The target is a SiaC family regulatory phosphoprotein domain-containing protein from Reichenbachiella.

Target sequence: MEKFLSTPSHTTPYIYFNPEDELLEMKGNSTLVNAREVFGELYQALGNFKKSIYPKLQVNIQLDYFNTSTYKCLLETMIYLKEMKSAGKSIVVNWYYSMEDEDALEQGEDIAQLSGMHLNLVGV

Starting nanobody, numbered sequentially along its chain: QVQLQESGGGLVQAGGSLRLSCTTSGFTVSTFRSSWFRQAPGEEREFVGAIRPRGDRTYYADSVKGRFTISRDNAKNTFYLQMNSLKTEDTAVYYCAATLYPAGKRSEPDAYDYWGQGTQVTVSS

Predicted starting complex, target first:
């Protein structure tokens, strides 16, 4: 019950969360009108992880395009991860962006500032 | 409620300068993406430029780069478009726009939640 998988579609990203792997990974495009339909289940799994003995999580995010609904969910996710890190978990967030995509770089920088969560910004 | 209001439009000769202001109200935070768009009759809204929420980086359409400058004064809840070396093709209604959630692409109108009503800029030869 602590794992989560979203399989990609034309509107939903790939999301893989497994505490045993110490990994949360997101890839692709996210254009769902209501991204909470996907992110709500992730939030429940992260809540269980927060209470668990698992001490670490690596988070890898490489979203090629995402809408406002997803932006809000990502911001809430980063705030939640910041809370876990402040409570003693080892949380590392990597934000991958195409070197040609200034919007993606700036989105990562802005989410980091608004959430207080440190993001490693990785040009690819 | 968030509101944006442009001011400073008018008639100006080619080669002249004009500064537009966008006064903002109703934001609960001081960090938001701010942008200017323009629309000539019969055309779609065209991206002019943006300043990102942190205020430390600006982006401009190629057609205005080097002539237009965006700035923001958070103490006055206002951001500006300084237009220099104006050309007749700069004639348009200018709109300010803003969003707290800068998703999508900055040059696309649908990336912005809040819009002013527009101010006319007319550049005569």
């Amino acid at each position: 019950m602590e794992k989560f998988l979203s399989t990609p579609s034309h509107t939903t990203p790939y999301i893989y969360f497994n505490p045993e792997d110490e990994l949360l990974e997101m890839k692709g495009n996210s254009t769902l009108v209501n991204a909470r339909e996907v992110f709500g289940e992730l939030y429940q799994a992260l809540g269980n992880f927060k209470k668990s003995i698992y001490p670490k999580l690596q988070v890898n995010i490489q979203l090629d395009y995402f809408n406002t609904s997803t932006y809000k969910c990502l911001l809430e996710t980063m705030i939640y991860l910041k809370e876990m890190k402040s409570a003693g978990k080892s949380i590392v967030v990597n934000w991958y962006y195409s070197m040609e995509d200034e919007d993606a770089l700036e989105q990562g920088e802005d989410i980091a500032q608004l959430s207080g969560m440190h993001l490693n910004l990785v040009g690819v | 409620q968030v509101q944006l209001q442009e001011s400073g439009g008018g008639l100006v000769q080619a080669g002249g300068s004009l500064r537009l202001s966008c006064t903002t109200s109703g934001f609960t935070v001081s960090t938001f993406r701010s942008s200017w768009f323009r629309q000539a009759p019969g055309e779609e809204r065209e991206f002019v430029g943006a300043i990102r929420p942190r205020g430390d980086r600006t982006y401009y359409a190629d057609s205005v780069k080097g002539r237009f400058t965006i700035s923001r004064d958070n103490a006055k809840n206002t951001f500006y478009l300084q237009m220099n070396s104006l050309k007749t093709e700069d004639t348009a209604v200018y709109y300010c726009a803003a969003t707290l959630y800068p998703a999508g692409k900055r040059s696309e109108p649908d990336a912005y939640d809040y819009w002013g009503q527009g101010t006319q800029v007319t550049v005569s030869s």

The structures and binding effects described here may be plausible, but they are computed predictions, not measurements.

## Step 1: A103W/K105N

In what direction, if any, would A103W/K105N in CDR3 move binding to the target?

Result: Sharply downward, by prediction. In the parent, the best design so far, A103 nestles against target F66, N67 and Y71. Binder K105 lies against target Y65 and D103 and forms a salt bridge with D101. Tryptophan may be too bulky, and asparagine removes a charge, but the variant has no reliable modelled pose and neither mutation can be singled out.

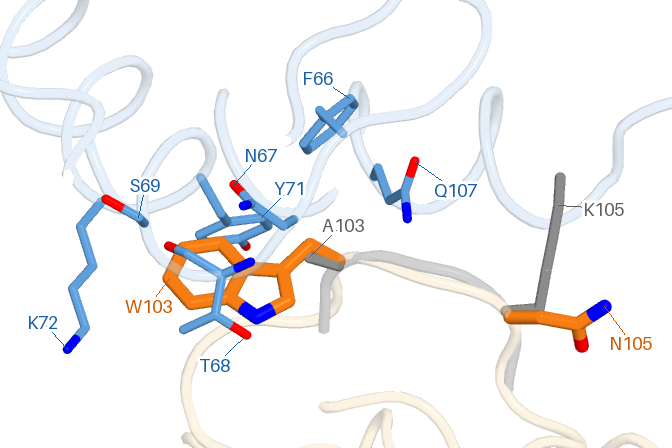
A103W/K105N laid onto the parent's pose near target F66, N67 and Y71, with old side chains gray, new ones orange and target residues blue. Here and below, any dashes link polar atoms that lie close in one sampled model; the text counts only contacts that most of the models share.

## Step 2: K105P

Does K105P alone impair binding to the target?

Result: Yes, predicted binding is badly impaired. No convincing complex emerges. Proline cannot replace lysine's salt bridge to target D101, and it also restricts the CDR3 backbone, so lost charge, altered loop shape or both could be responsible.

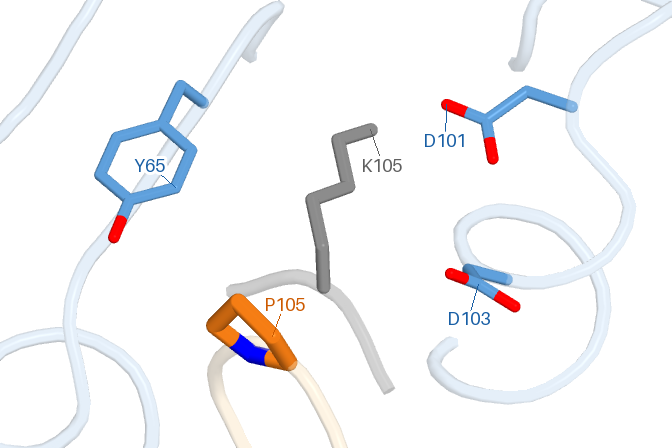
K105P beside target Y65, D101 and D103.

## Step 3: R52H

Is the R52H variant a weaker or stronger partner for the target?

Result: Stronger, the prediction suggests. In CDR2, R52 rests on target E106 and makes a salt bridge with E109. Histidine gives up that bridge but stays against E106, hydrogen bonding to both it and target D110. The shorter polar side chain seems to suit this acidic helix, and the variant becomes the parent.

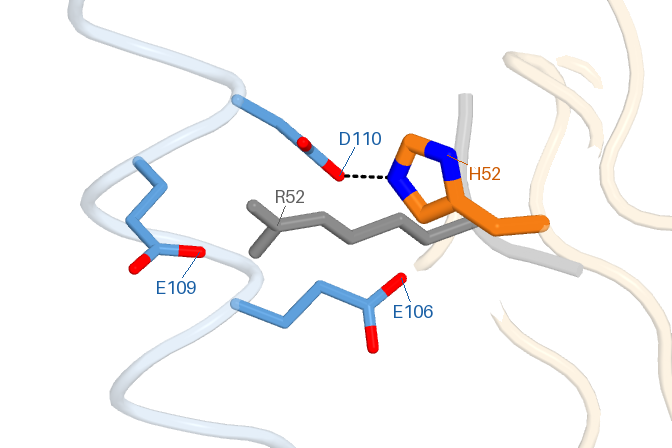
R52H with target E106, E109 and D110.

## Step 4: H52R/Y59R

Is H52R/Y59R in CDR2 harmful or helpful?

Result: Helpful, as modelled. Binder position 52 trades histidine's hydrogen bonds for the earlier salt bridge to target E109. At binder position 59, tyrosine's hydrogen bond to target E106 gives way to an arginine that lies against target E102 and pairs with its charge. Binder R106 loses its own bridge to E102.

This new parent differs from the start only by Y59R, so that mutation accounts for its advantage over the start, probably by bringing another positive charge to an acidic surface.

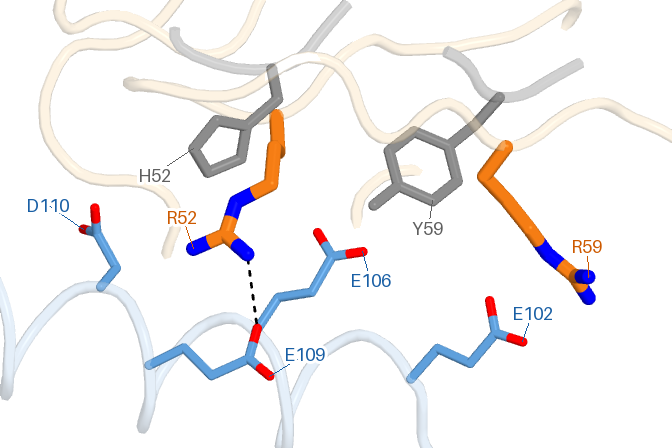
H52R/Y59R facing target E102, E106, E109 and D110.

## Step 5: Y101H/G104D/E108D

Would Y101H/G104D/E108D in CDR3 count as an affinity-maturing change?

Result: No, it severely erodes predicted affinity. The parent's Y101 sits against target T68, Y71 and K72. The backbone of binder G104 hydrogen bonds to target F66 and Q107, and binder E108 bonds to target Y65. The variant cannot be placed with confidence. Aspartate might crowd the close backbone contact, though any of the three mutations could contribute.

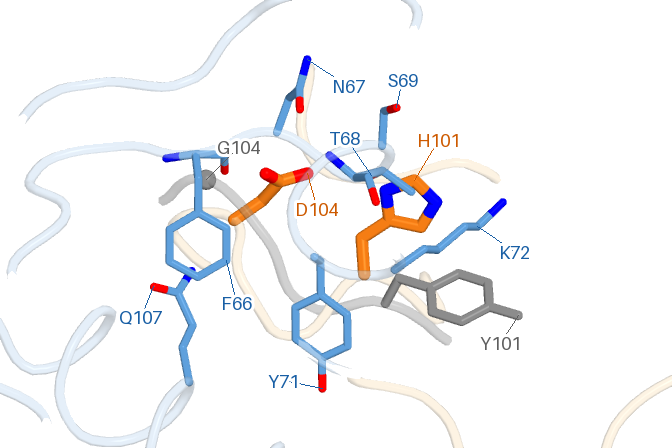
Y101H and G104D overlaid on the parent's pose, near target F66, T68, Y71, K72 and Q107.

## Step 6: R54F

Relative to the parent, would R54F be expected to raise or lower binding?

Result: Neither; predicted binding stays about the same. Phenylalanine at this CDR2 position keeps arginine's contact with target Q113 and L114 but loses its salt bridge to D110. Binder R52 picks up a bridge to that aspartate and binder P53 settles against it, which may offset the loss. The parent keeps R54.

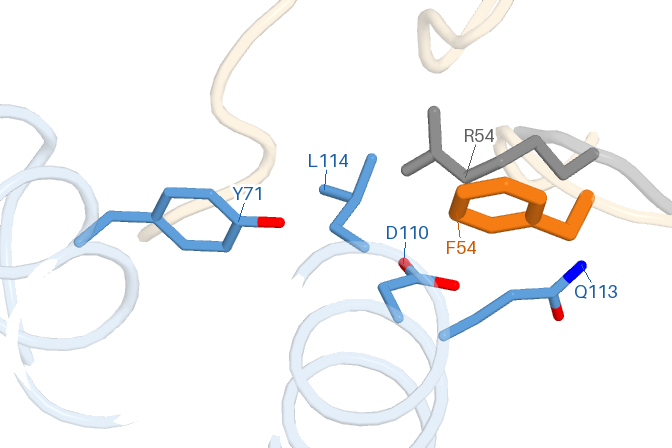
R54F alongside target D110, Q113 and L114.

## Step 7: Y101Q/A103L/K105F

Which way, if any, would Y101Q/A103L/K105F move binding?

Result: Far downward, according to the prediction. These CDR3 mutations remove the ring lying against target T68, Y71 and K72, enlarge the alanine beside target F66, and erase the charge that pairs with target D101. Each is a plausible liability, but they come together and leave no dependable pose to inspect.

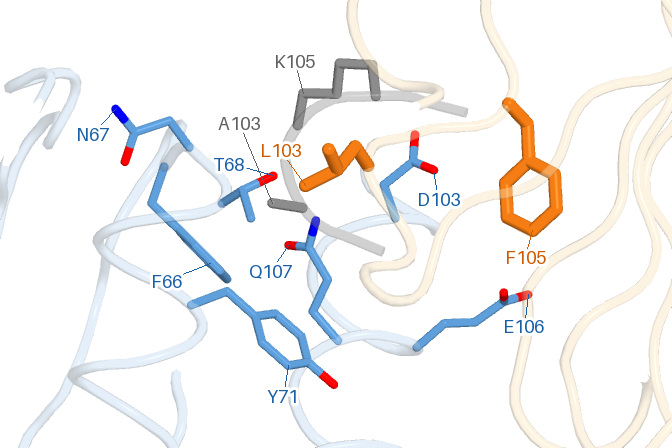
A103L and K105F placed on the parent's pose, with target F66, N67, Y71 and D103.

## Step 8: R52A

Does R52A impair this nanobody's binding?

Result: Yes, modelled binding is impaired. The CDR2 salt bridge from R52 to target E109 disappears, and alanine only grazes target E106. Binder P53 gains contact with target D110, evidently too little to compensate. Together with the histidine variant, this suggests that position 52 benefits from a side chain able to bond with the helix's acidic groups.

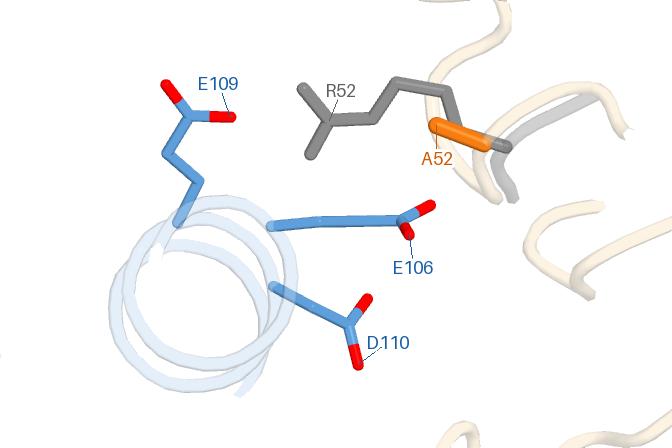
R52A opposite target E106, E109 and D110.

## Step 9: R33K/Y101T/A103V

Is the R33K/Y101T/A103V variant a weaker or stronger partner?

Result: Much weaker, it appears from the prediction. In the parent, R33 in CDR1 forms a salt bridge with target D103, while binder Y101 and A103 both lean on target Y71. Lysine keeps the charge, but threonine offers less surface than tyrosine and valine needs more room than alanine. The variant's pose is uncertain, and each mutation's share is unknown.

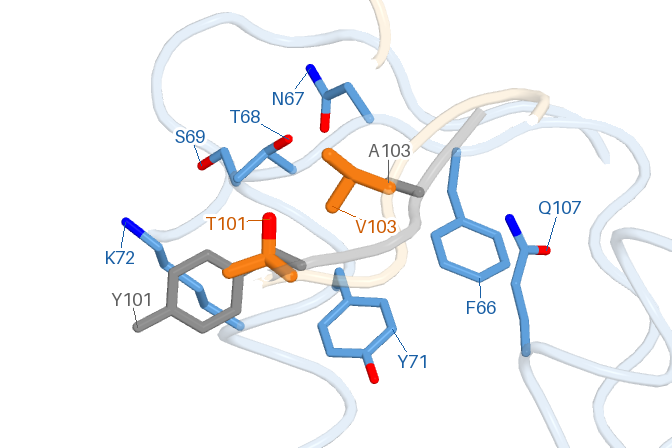
A103V and Y101T superimposed on the parent's pose, near target F66, N67, T68, Y71 and K72.

## Step 10: P53N/K105I

Is P53N/K105I harmful or helpful?

Result: Very harmful, as computed. P53 in CDR2 only brushes target D110, whereas K105 in CDR3 hydrogen bonds to the backbone of target D64, contacts Y65 and D103, and pairs with D101. No trustworthy pose remains. Losing the lysine is the more obvious suspect, although replacing proline could also reshape CDR2.

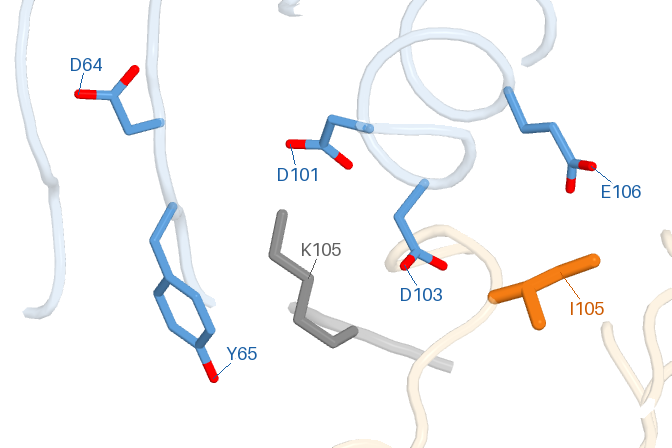
K105I set onto the parent's pose among target D64, Y65, D101 and D103.

## Step 11: Y101I/E108V

Would Y101I/E108V in CDR3 be considered affinity maturing?

Result: No, expected affinity falls steeply. Isoleucine is hydrophobic but lacks the flat ring that Y101 presents to target T68, Y71 and K72. Valine's side chain cannot supply E108's hydrogen bond to target Y65. Either loss might explain why the model finds no clear binding position.

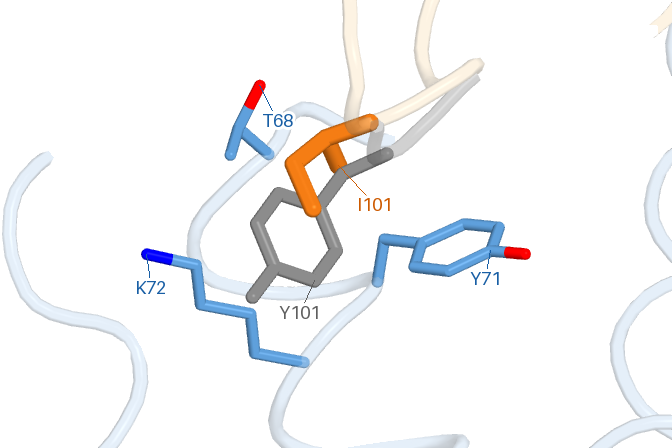
Y101I next to target T68, Y71 and K72.

## Step 12: R59Y/Y101F/R106A

Compared with the parent, should R59Y/Y101F/R106A raise or lower binding?

Result: Lower it greatly, the prediction says. In the parent's CDR3, R106 forms salt bridges with target D103 and E106 and hydrogen bonds to the backbone of E102. In CDR2, R59 pairs with target E102. Removing both arginines probably weakens attraction to this acidic patch, and the variant has no well-defined pose. Y101F removes only a hydroxyl from the ring beside target Y71, but its own effect cannot be separated here.

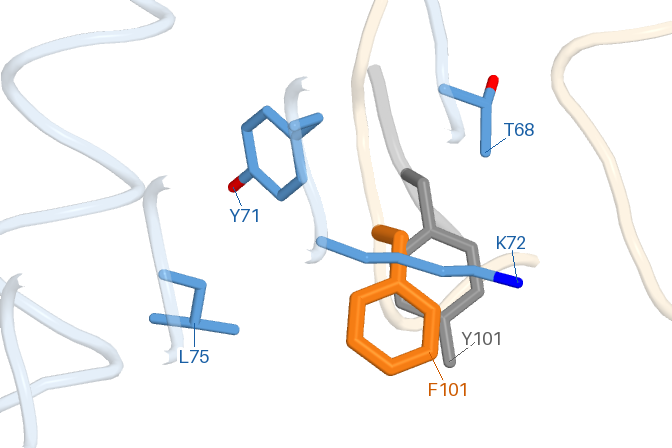
Y101F with target T68, Y71, K72 and L75.

## Step 13: T31R/F32L/R57T

In what direction, if any, would T31R/F32L/R57T move binding?

Result: Upward, by prediction. Binder positions 31 and 32 in CDR1 make no lasting target contact before or after. In CDR2, R57 gives up a salt bridge to target E109 for a threonine that hardly reaches E106, while binder R52 gains a bridge to target D110. This exchange does not clearly explain the gain, and no single mutation can be credited. All three carry forward into the new parent.

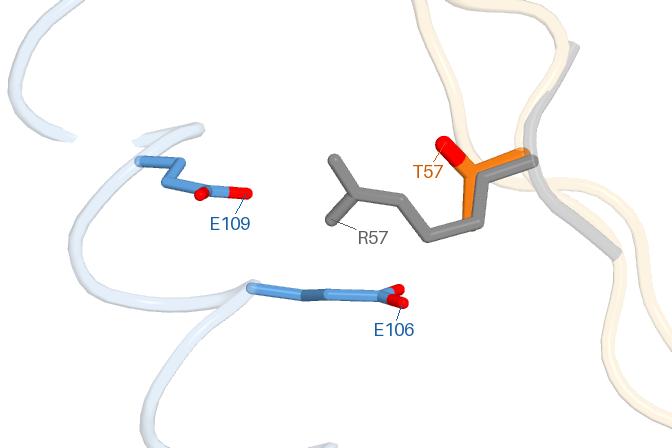
R57T near target E106 and E109.

## Step 14: G104N

Does G104N in CDR3 impair binding to the target?

Result: Yes, computed binding suffers heavily. Glycine's backbone hydrogen bonds to target F66 and Q107 vanish, and asparagine instead touches and hydrogen bonds to target Y65. Binder E108 loses its bond to that tyrosine, and binder R106 swaps its bond to the backbone of target E102 for a salt bridge. The backbone of binder A103 gains a bond to target Q107.

The new contacts do not make up the difference. Glycine likely permits a close approach or backbone shape that a side chain disrupts.

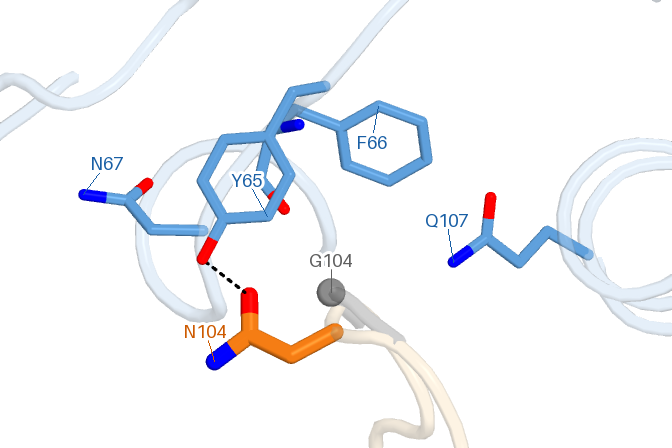
G104N amid target Y65, F66, N67 and Q107.

## Step 15: P53L/Y101A/G104M

Is the P53L/Y101A/G104M variant a weaker or stronger partner?

Result: Far weaker, as modelled. The parent's P53 in CDR2 merely skims target D110, but in CDR3, Y101A strips away the ring beside target Y71 and G104M adds bulk where the backbone meets target F66. The CDR3 mutations seem the likelier causes, although no reliable pose is available to check.

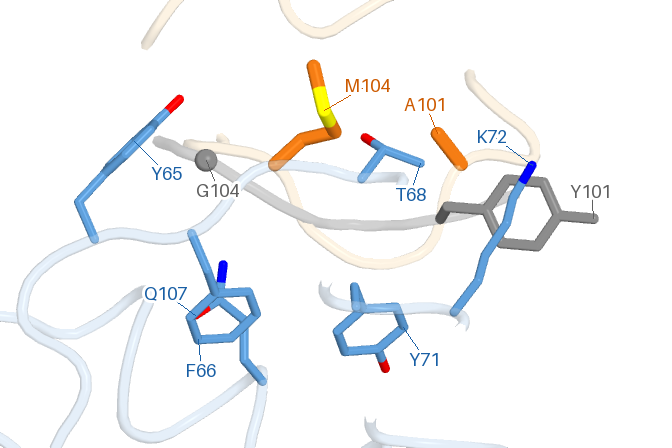
G104M and Y101A with target Y65, F66, T68, Y71, K72 and Q107.

## What the predictions favor

The best design is the step 13 variant, carrying T31R/F32L/R57T/Y59R, and it is predicted to bind far better than the start.

Its sequence: QVQLQESGGGLVQAGGSLRLSCTTSGFTVSRLRSSWFRQAPGEEREFVGAIRPRGDTTRYADSVKGRFTISRDNAKNTFYLQMNSLKTEDTAVYYCAATLYPAGKRSEPDAYDYWGQGTQVTVSS

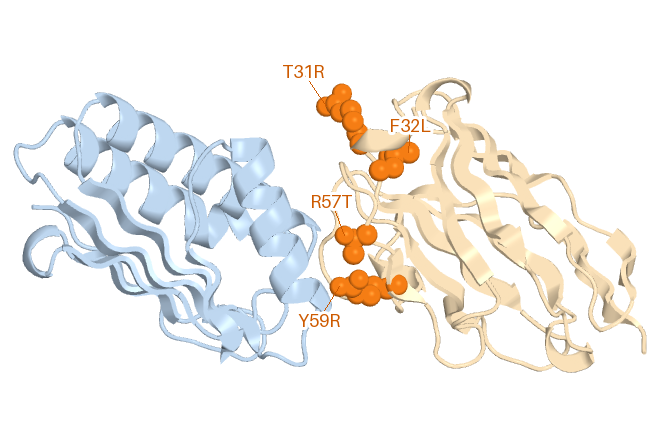
The whole final complex, with the target pale blue, the binder pale orange and side chains that differ from the start as orange spheres.

The predictions favor an intact CDR3 core. Binder Y101, P102 and A103 offer an aromatic ring, a proline and a small side chain to the surface around target Y71. Glycine at 104 pairs backbone to backbone with target F66. The long, positive K105 and R106 reach target D101, D103 and E106, while binder E108 hydrogen bonds to target Y65. Within this loop, only positions 104 and 105 are tested alone, so the evidence is firmest there.

In CDR2, the predictions favor arginine at 59 for target E102, and arginine or histidine at 52 for the acidic helix. Position 54 accepts arginine or phenylalanine, and the best design does without arginine at 57. The changes to avoid are adding bulk at binder positions 103 or 104, removing the ring at 101, trimming 52 to alanine, and giving up the positive charges at 105 and 106.